# Refining a nanobody against an HTH luxR-type domain

The surface this nanobody covers is part helix and part loop. It joins two helical stretches of the target to loops near both ends of the chain, and mixes nonpolar side chains with charged ones. The target is an HTH luxR-type domain-containing protein from Actinomycetes, possibly just one domain of it.

Target sequence: MASDEPTAWAGTDLRILALLAEGHTVDAIARHVGLSVRTVRRRLRVVADRLGVETTIESVVHAVRAGLI

Starting nanobody: EVQLVESGGGLVQAGGSLRLSCAASGSISNVKAVGWYRQAPGKQRVVVASIYSRGEIFYSNSVKGRFTISRDNAKNTVYLQMNSLKPEDTAVYYCWLMTRSNGQYWGQGTQVTVSS

Modelled complex:
Amino acid sequence: MASDEPTAWAGTDLRILALLAEGHTVDAIARHVGLSVRTVRRRLRVVADRLGVETTIESVVHAVRAGLI
Amino acid sequence: EVQLVESGGGLVQAGGSLRLSCAASGSISNVKAVGWYRQAPGKQRVVVASIYSRGEIFYSNSVKGRFTISRDNAKNTVYLQMNSLKPEDTAVYYCWLMTRSNGQYWGQGTQVTVSS
């Protein structure tokens, strides 16, 4: 419990990235995953920050190229 | 479950080099990803370098050209060669592994301190 660090790639974040790669809007993605639009945007910002990239598209491209989605 | 043990951290002067090792308790040849993350005080844990199952290697922009990730599948070990170290590389470095079922595991971390 005390060493339970956040995952580098949460399943929800991978699902969000996959839906973006399929061309869904953030509004549609929020409905698909059961989160608010604000929460989806915040999760995407955290992912981009973790990867050291500026944009969501860069996060999506990375995930696709790495075979994570 | 996989256990990861890092080693090789320490204190080094700017411009110097260190080599980190991460020993895994199981095979790393069949995992989705292995890599290194780091966390400086008060900051979130961020990627340094990763190797993915397709052979793709990722480096954060801050370390490209200075750090090299590699692995030895026979020894179940992942390495990070860190050259041209800078004070801003000071952090706890964590080994990270992602299984094919998306299980993710961290080591306990090794401190790297780069003095100016």

All structures and binding verdicts here are computed, not measured. Residues are numbered sequentially along each chain, not by an antibody scheme. Each candidate makes one substitution in the template, the best binder so far.

1. E56R reverses a charge in the binder's CDR2, where glutamate forms a salt bridge with target R65. With the starting design as the baseline, it raises predicted affinity and becomes the template. The arginine lies against target R65 despite their like charges. Contact between the long side chains may outweigh the repulsion, so a salt bridge is not automatically worth keeping.

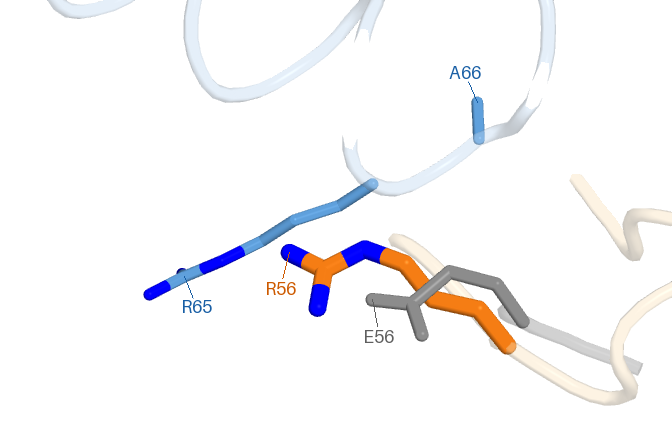
E56R near target R65 and A66, with the old side chain in gray, the new one in orange and target residues in blue. Throughout, dashed lines are the polar contacts of just the one model drawn; only those that persist from model to model count as bonds in the text.

2. R54H replaces a CDR2 arginine that rests on target G67. In predicted binding, this candidate is improved, and the substitution is carried forward. The histidine makes no consistent contact with the target at this stage, so the contacts leave the gain unexplained.

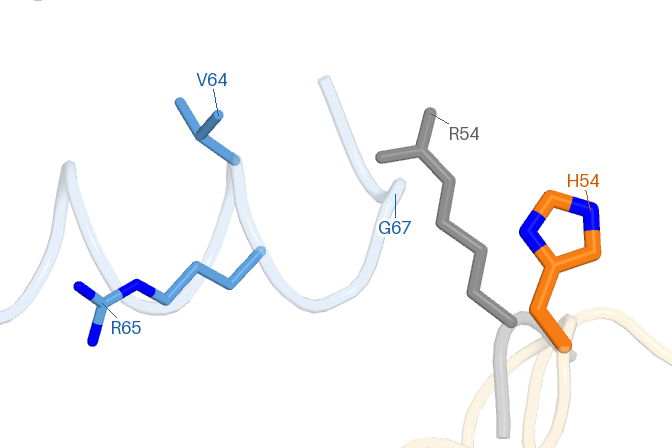
R54H with target V64, R65 and G67.

3. S50H puts a ring in place of a small CDR2 serine that has no stable contact with the target. Per the model, binding moves sharply downward, and the serine stays. The histidine finds no lasting partner either. Elsewhere, binder H54 gains a hydrogen bond to the backbone of target R65, while binder Q104 loses touch with target T7. The added bulk may disturb neighboring residues.

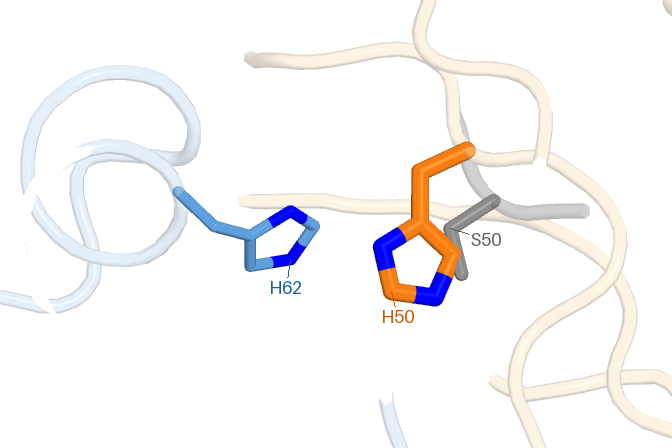
S50H with target H62.

4. N102R lengthens a CDR3 residue that only grazes target L14. The computed call is no real difference, so the template stands. The arginine lies against target L68 and hydrogen-bonds to its backbone, while binder K32 gains contacts with target G67, and binder M98 with target W9. Extra contacts alone do not guarantee a better prediction.

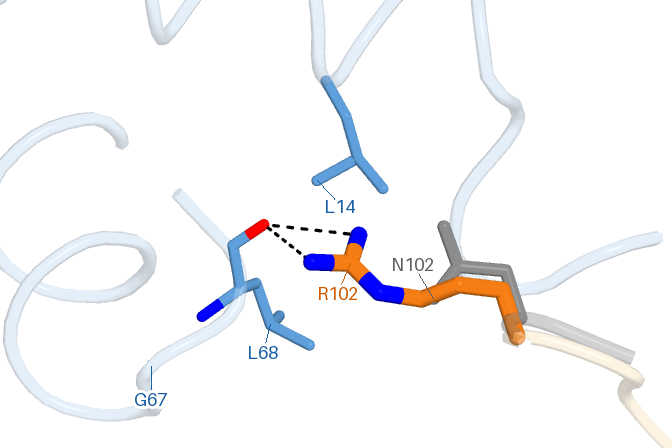
N102R with target L14, G67 and L68.

5. Y52R replaces a CDR2 tyrosine that hydrogen-bonds to target H62 and sits against H62, A66 and L68. When you put it into the binder, predicted affinity falls steeply, and the tyrosine is kept. The candidate cannot be placed on the target with confidence. A flexible, charged chain is probably a poor substitute for a ring on this largely nonpolar patch.

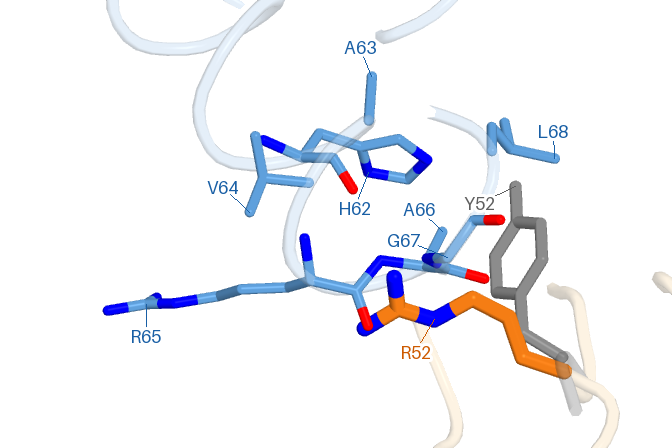
Y52R laid onto the template's pose, with target H62, A63, V64, R65, A66, G67 and L68.

6. R56E restores the original glutamate where the template's arginine touches target R65 and hydrogen-bonds to its backbone. Against the template, it greatly lowers predicted affinity and is dropped. The glutamate still touches R65, but forms neither that hydrogen bond nor its earlier salt bridge. As with candidate 1, an acid seems ill suited here despite the positive neighbor.

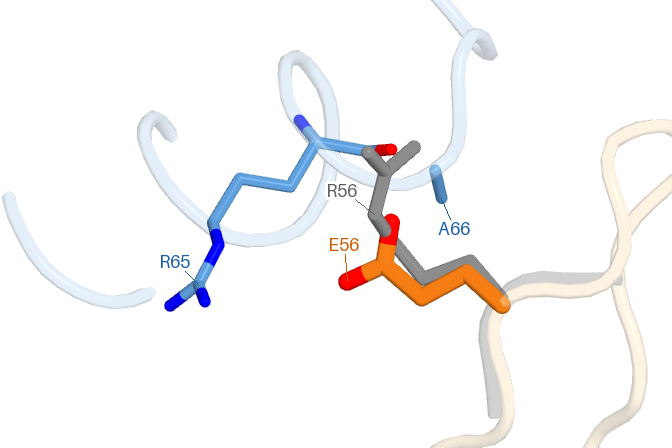
R56E with target R65 and A66.

7. F58H exchanges the CDR2 phenylalanine lying against target H62 for a smaller, polar ring. Modelled binding is badly impaired, so the phenylalanine remains. The histidine keeps the H62 contact and adds a hydrogen bond to the backbone of target L51. Binder R45 and M98 gain contacts with target P6 and W9 respectively, while binder Q104 leaves target T7. These gains apparently cannot make up for a nonpolar ring.

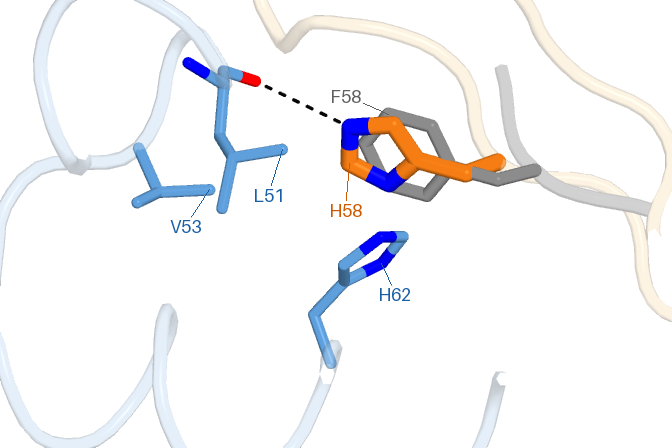
F58H with target L51, V53 and H62.

8. Y52L swaps the binder tyrosine on target H62, A66 and L68 for a smaller hydrophobic residue. Relative to the template, computed binding moves far downward, and the candidate is set aside. No reliable pose emerges, so there are no new contacts to read. Hydrophobicity alone appears insufficient at this position.

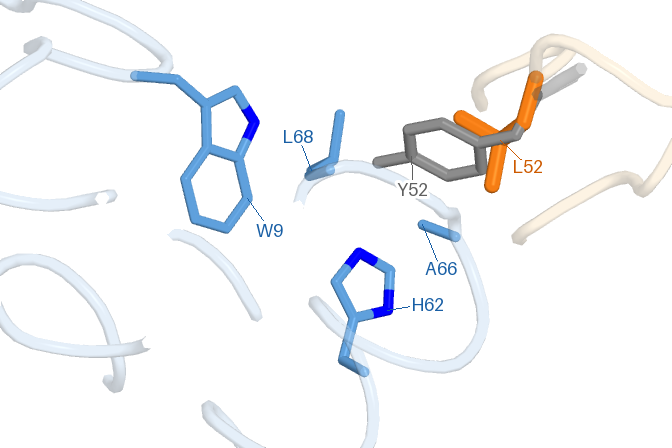
Y52L with target W9, H62, A66 and L68.

9. Y52I places isoleucine, which branches close to the backbone, where the same tyrosine meets target H62, A66 and L68. The predicted verdict is much worse, leaving the template as it is. The binder's placement is again uncertain. Like leucine, isoleucine lacks tyrosine's flat face, reach and hydroxyl, any of which could matter.

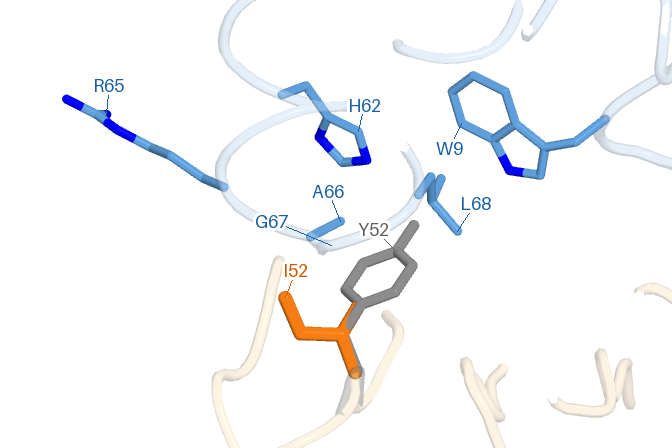
Y52I laid onto the template's pose, with target W9, H62, R65, A66, G67 and L68.

10. Y52E offers a carboxylate in place of the tyrosine that hydrogen-bonds to target H62. When you make this substitution, expected affinity drops a long way, and it is not adopted. The complex has no dependable geometry. Glutamate can accept hydrogen bonds, but burying its charge beside target A66 and L68 is likely to be costly.

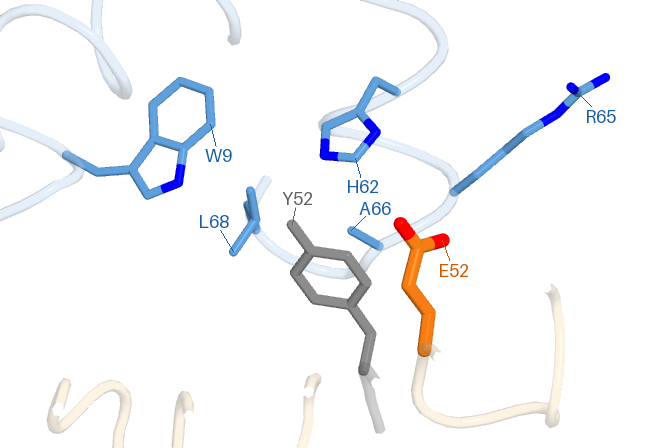
Y52E with target W9, H62, R65, A66 and L68.

11. Q104D alters a CDR3 glutamine that touches target T7 and W9 and hydrogen-bonds to the backbone of A8 and W9. With the template as the baseline, it strongly lowers predicted affinity, so the glutamine is retained. No trustworthy pose is found. Aspartate is shorter and its charged side chain cannot donate a hydrogen bond, so it probably cannot pair with this loop as the amide does.

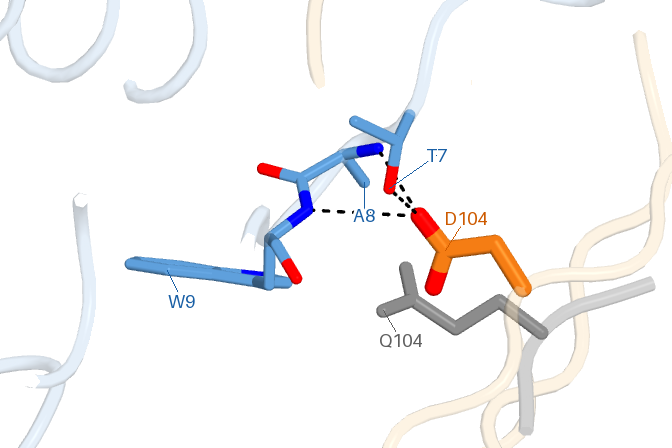
Q104D with target T7, A8 and W9.

12. Y52P puts proline into CDR2 in place of the ring covering target H62, A66 and L68. The candidate's predicted binding is severely impaired, and it is discarded. Its position on the target is unresolved. Proline removes the aromatic surface and restricts the backbone, which may also reshape the loop.

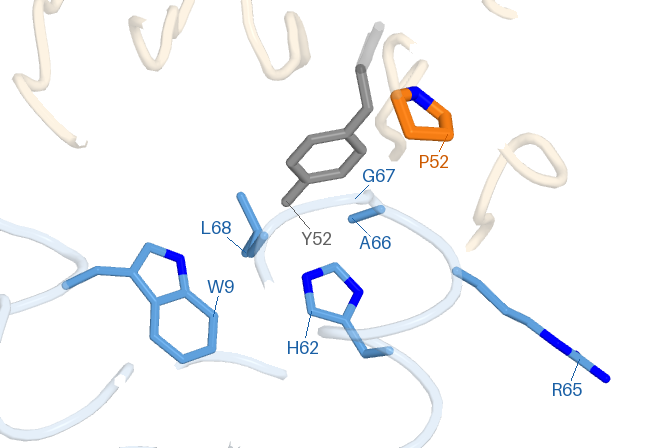
Y52P with target W9, H62, R65, A66, G67 and L68.

13. R56S shortens the binder arginine that lies along target R65 and hydrogen-bonds to its backbone. In the model, binding moves downward, and the template is unchanged. Serine only brushes R65. Removing the like charge does not pay off, probably because so much contact surface goes with it.

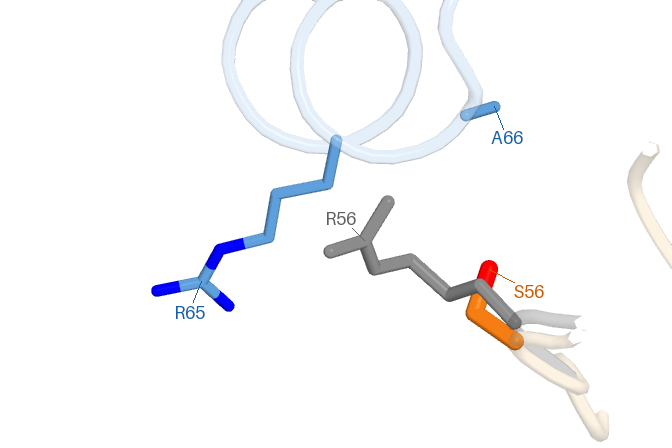
R56S with target R65 and A66.

14. R56W trades that same arginine on target R65 for a large, neutral aromatic residue. The computed call is better, and this candidate becomes the template. Tryptophan spreads across target H62, R65 and A66, while binder Y52 no longer rests on H62. The broad indole likely supplies more contact surface without the charge repulsion.

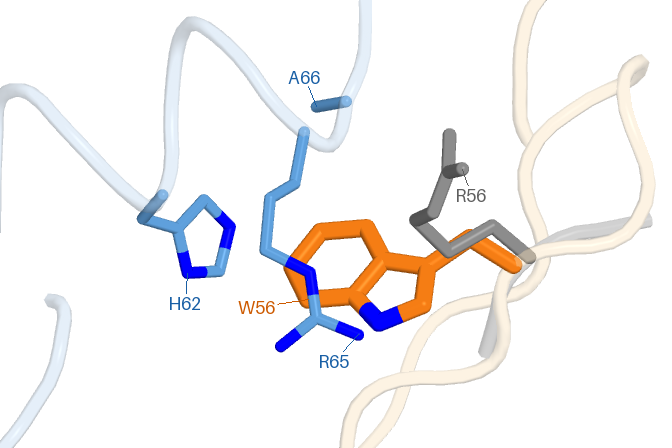
R56W with target H62, R65 and A66.

15. W96R replaces the CDR3 tryptophan nestled against target A8 and W9. When you put arginine there, predicted affinity falls heavily, so the tryptophan stays. The binder shifts on the target, and the arginine hydrogen-bonds to the backbone of target R65. Binder Y52 regains target H62, but binder Y37 leaves target A8 and R50, and binder Q44 loses its hydrogen bond to the backbone of target V46. The tryptophan seems to help seat the neighboring framework.

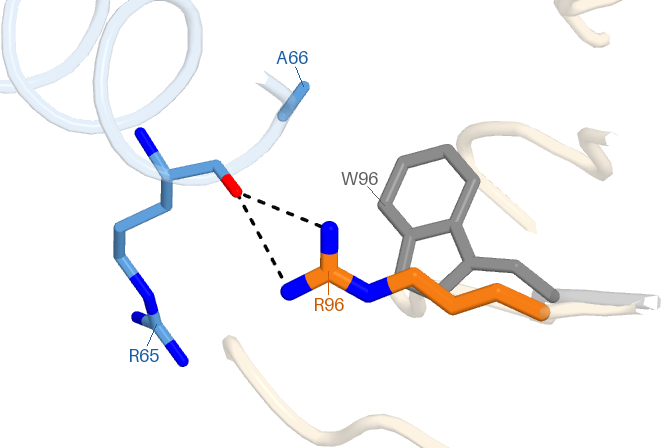
W96R with target R65 and A66, the old binder laid onto the new pose.

16. W56D puts a short acid where the binder's tryptophan spans target H62, R65 and A66. Compared with the template, it lowers predicted affinity by a wide margin and is not kept. Aspartate scarcely reaches R65. Binder Y52 returns to target H62, and binder M98 loses target L68. Lost coverage is a likely cause, in line with the poor showing of small or acidic residues here.

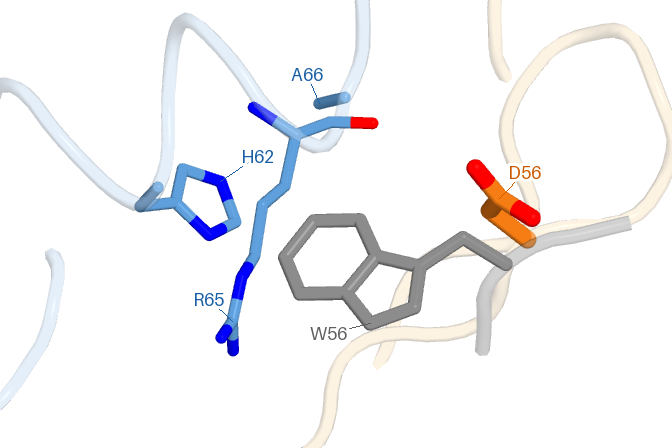
W56D with target H62, R65 and A66.

The best design overall is candidate 14, which carries R54H and E56W, the latter reached by way of arginine. It is predicted to bind far better than the starting nanobody, and its interface is modelled with confidence.

Final nanobody: EVQLVESGGGLVQAGGSLRLSCAASGSISNVKAVGWYRQAPGKQRVVVASIYSHGWIFYSNSVKGRFTISRDNAKNTVYLQMNSLKPEDTAVYYCWLMTRSNGQYWGQGTQVTVSS

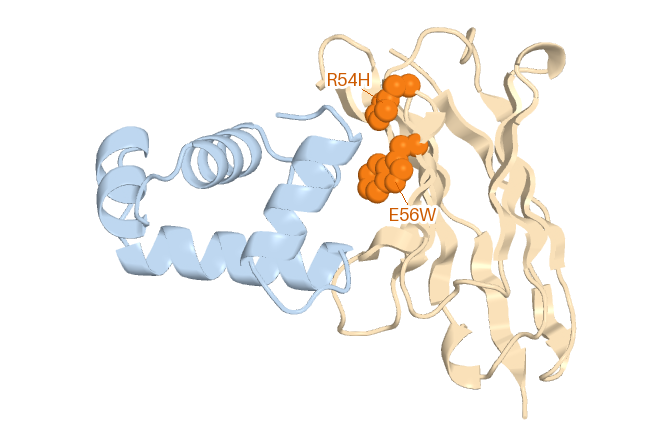
The whole final complex, with the target in pale blue, the binder in pale orange and the side chains that differ from the start as orange spheres.

The predictions favor a binder that covers the target's H62, R65, A66 and L68 patch with aromatic CDR2 residues. Binder position 56 does best with tryptophan, followed by arginine. Position 52 favors tyrosine over every replacement tried; its hydrogen bond to target H62 is absent from the final complex, which suggests that the ring on A66 and L68 matters more. Position 58 prefers phenylalanine to histidine. Position 54 prefers histidine to arginine, and in the final complex that histidine touches target A66 and hydrogen-bonds to the backbone of R65.

At the target's N-terminal loop, the predictions favor keeping binder W96 as a large ring against target A8 and W9, and binder Q104 as an amide that reaches their backbone. Other contacts are present but untested. Binder M98 touches target W9 and L68, binder W106 meets target P6 and A8, and binder R45 forms a salt bridge with target E5. The binder's framework residues Y37, Q44, V46 and V47 gather around target R50.

The predictions disfavor acidic or small residues at binder position 56, charged replacements at 52, 96 and 104, aliphatic residues or proline at 52, and histidine at 50 or 58. On this surface, they reward well-placed aromatic side chains more reliably than added hydrogen bonds or paired opposite charges.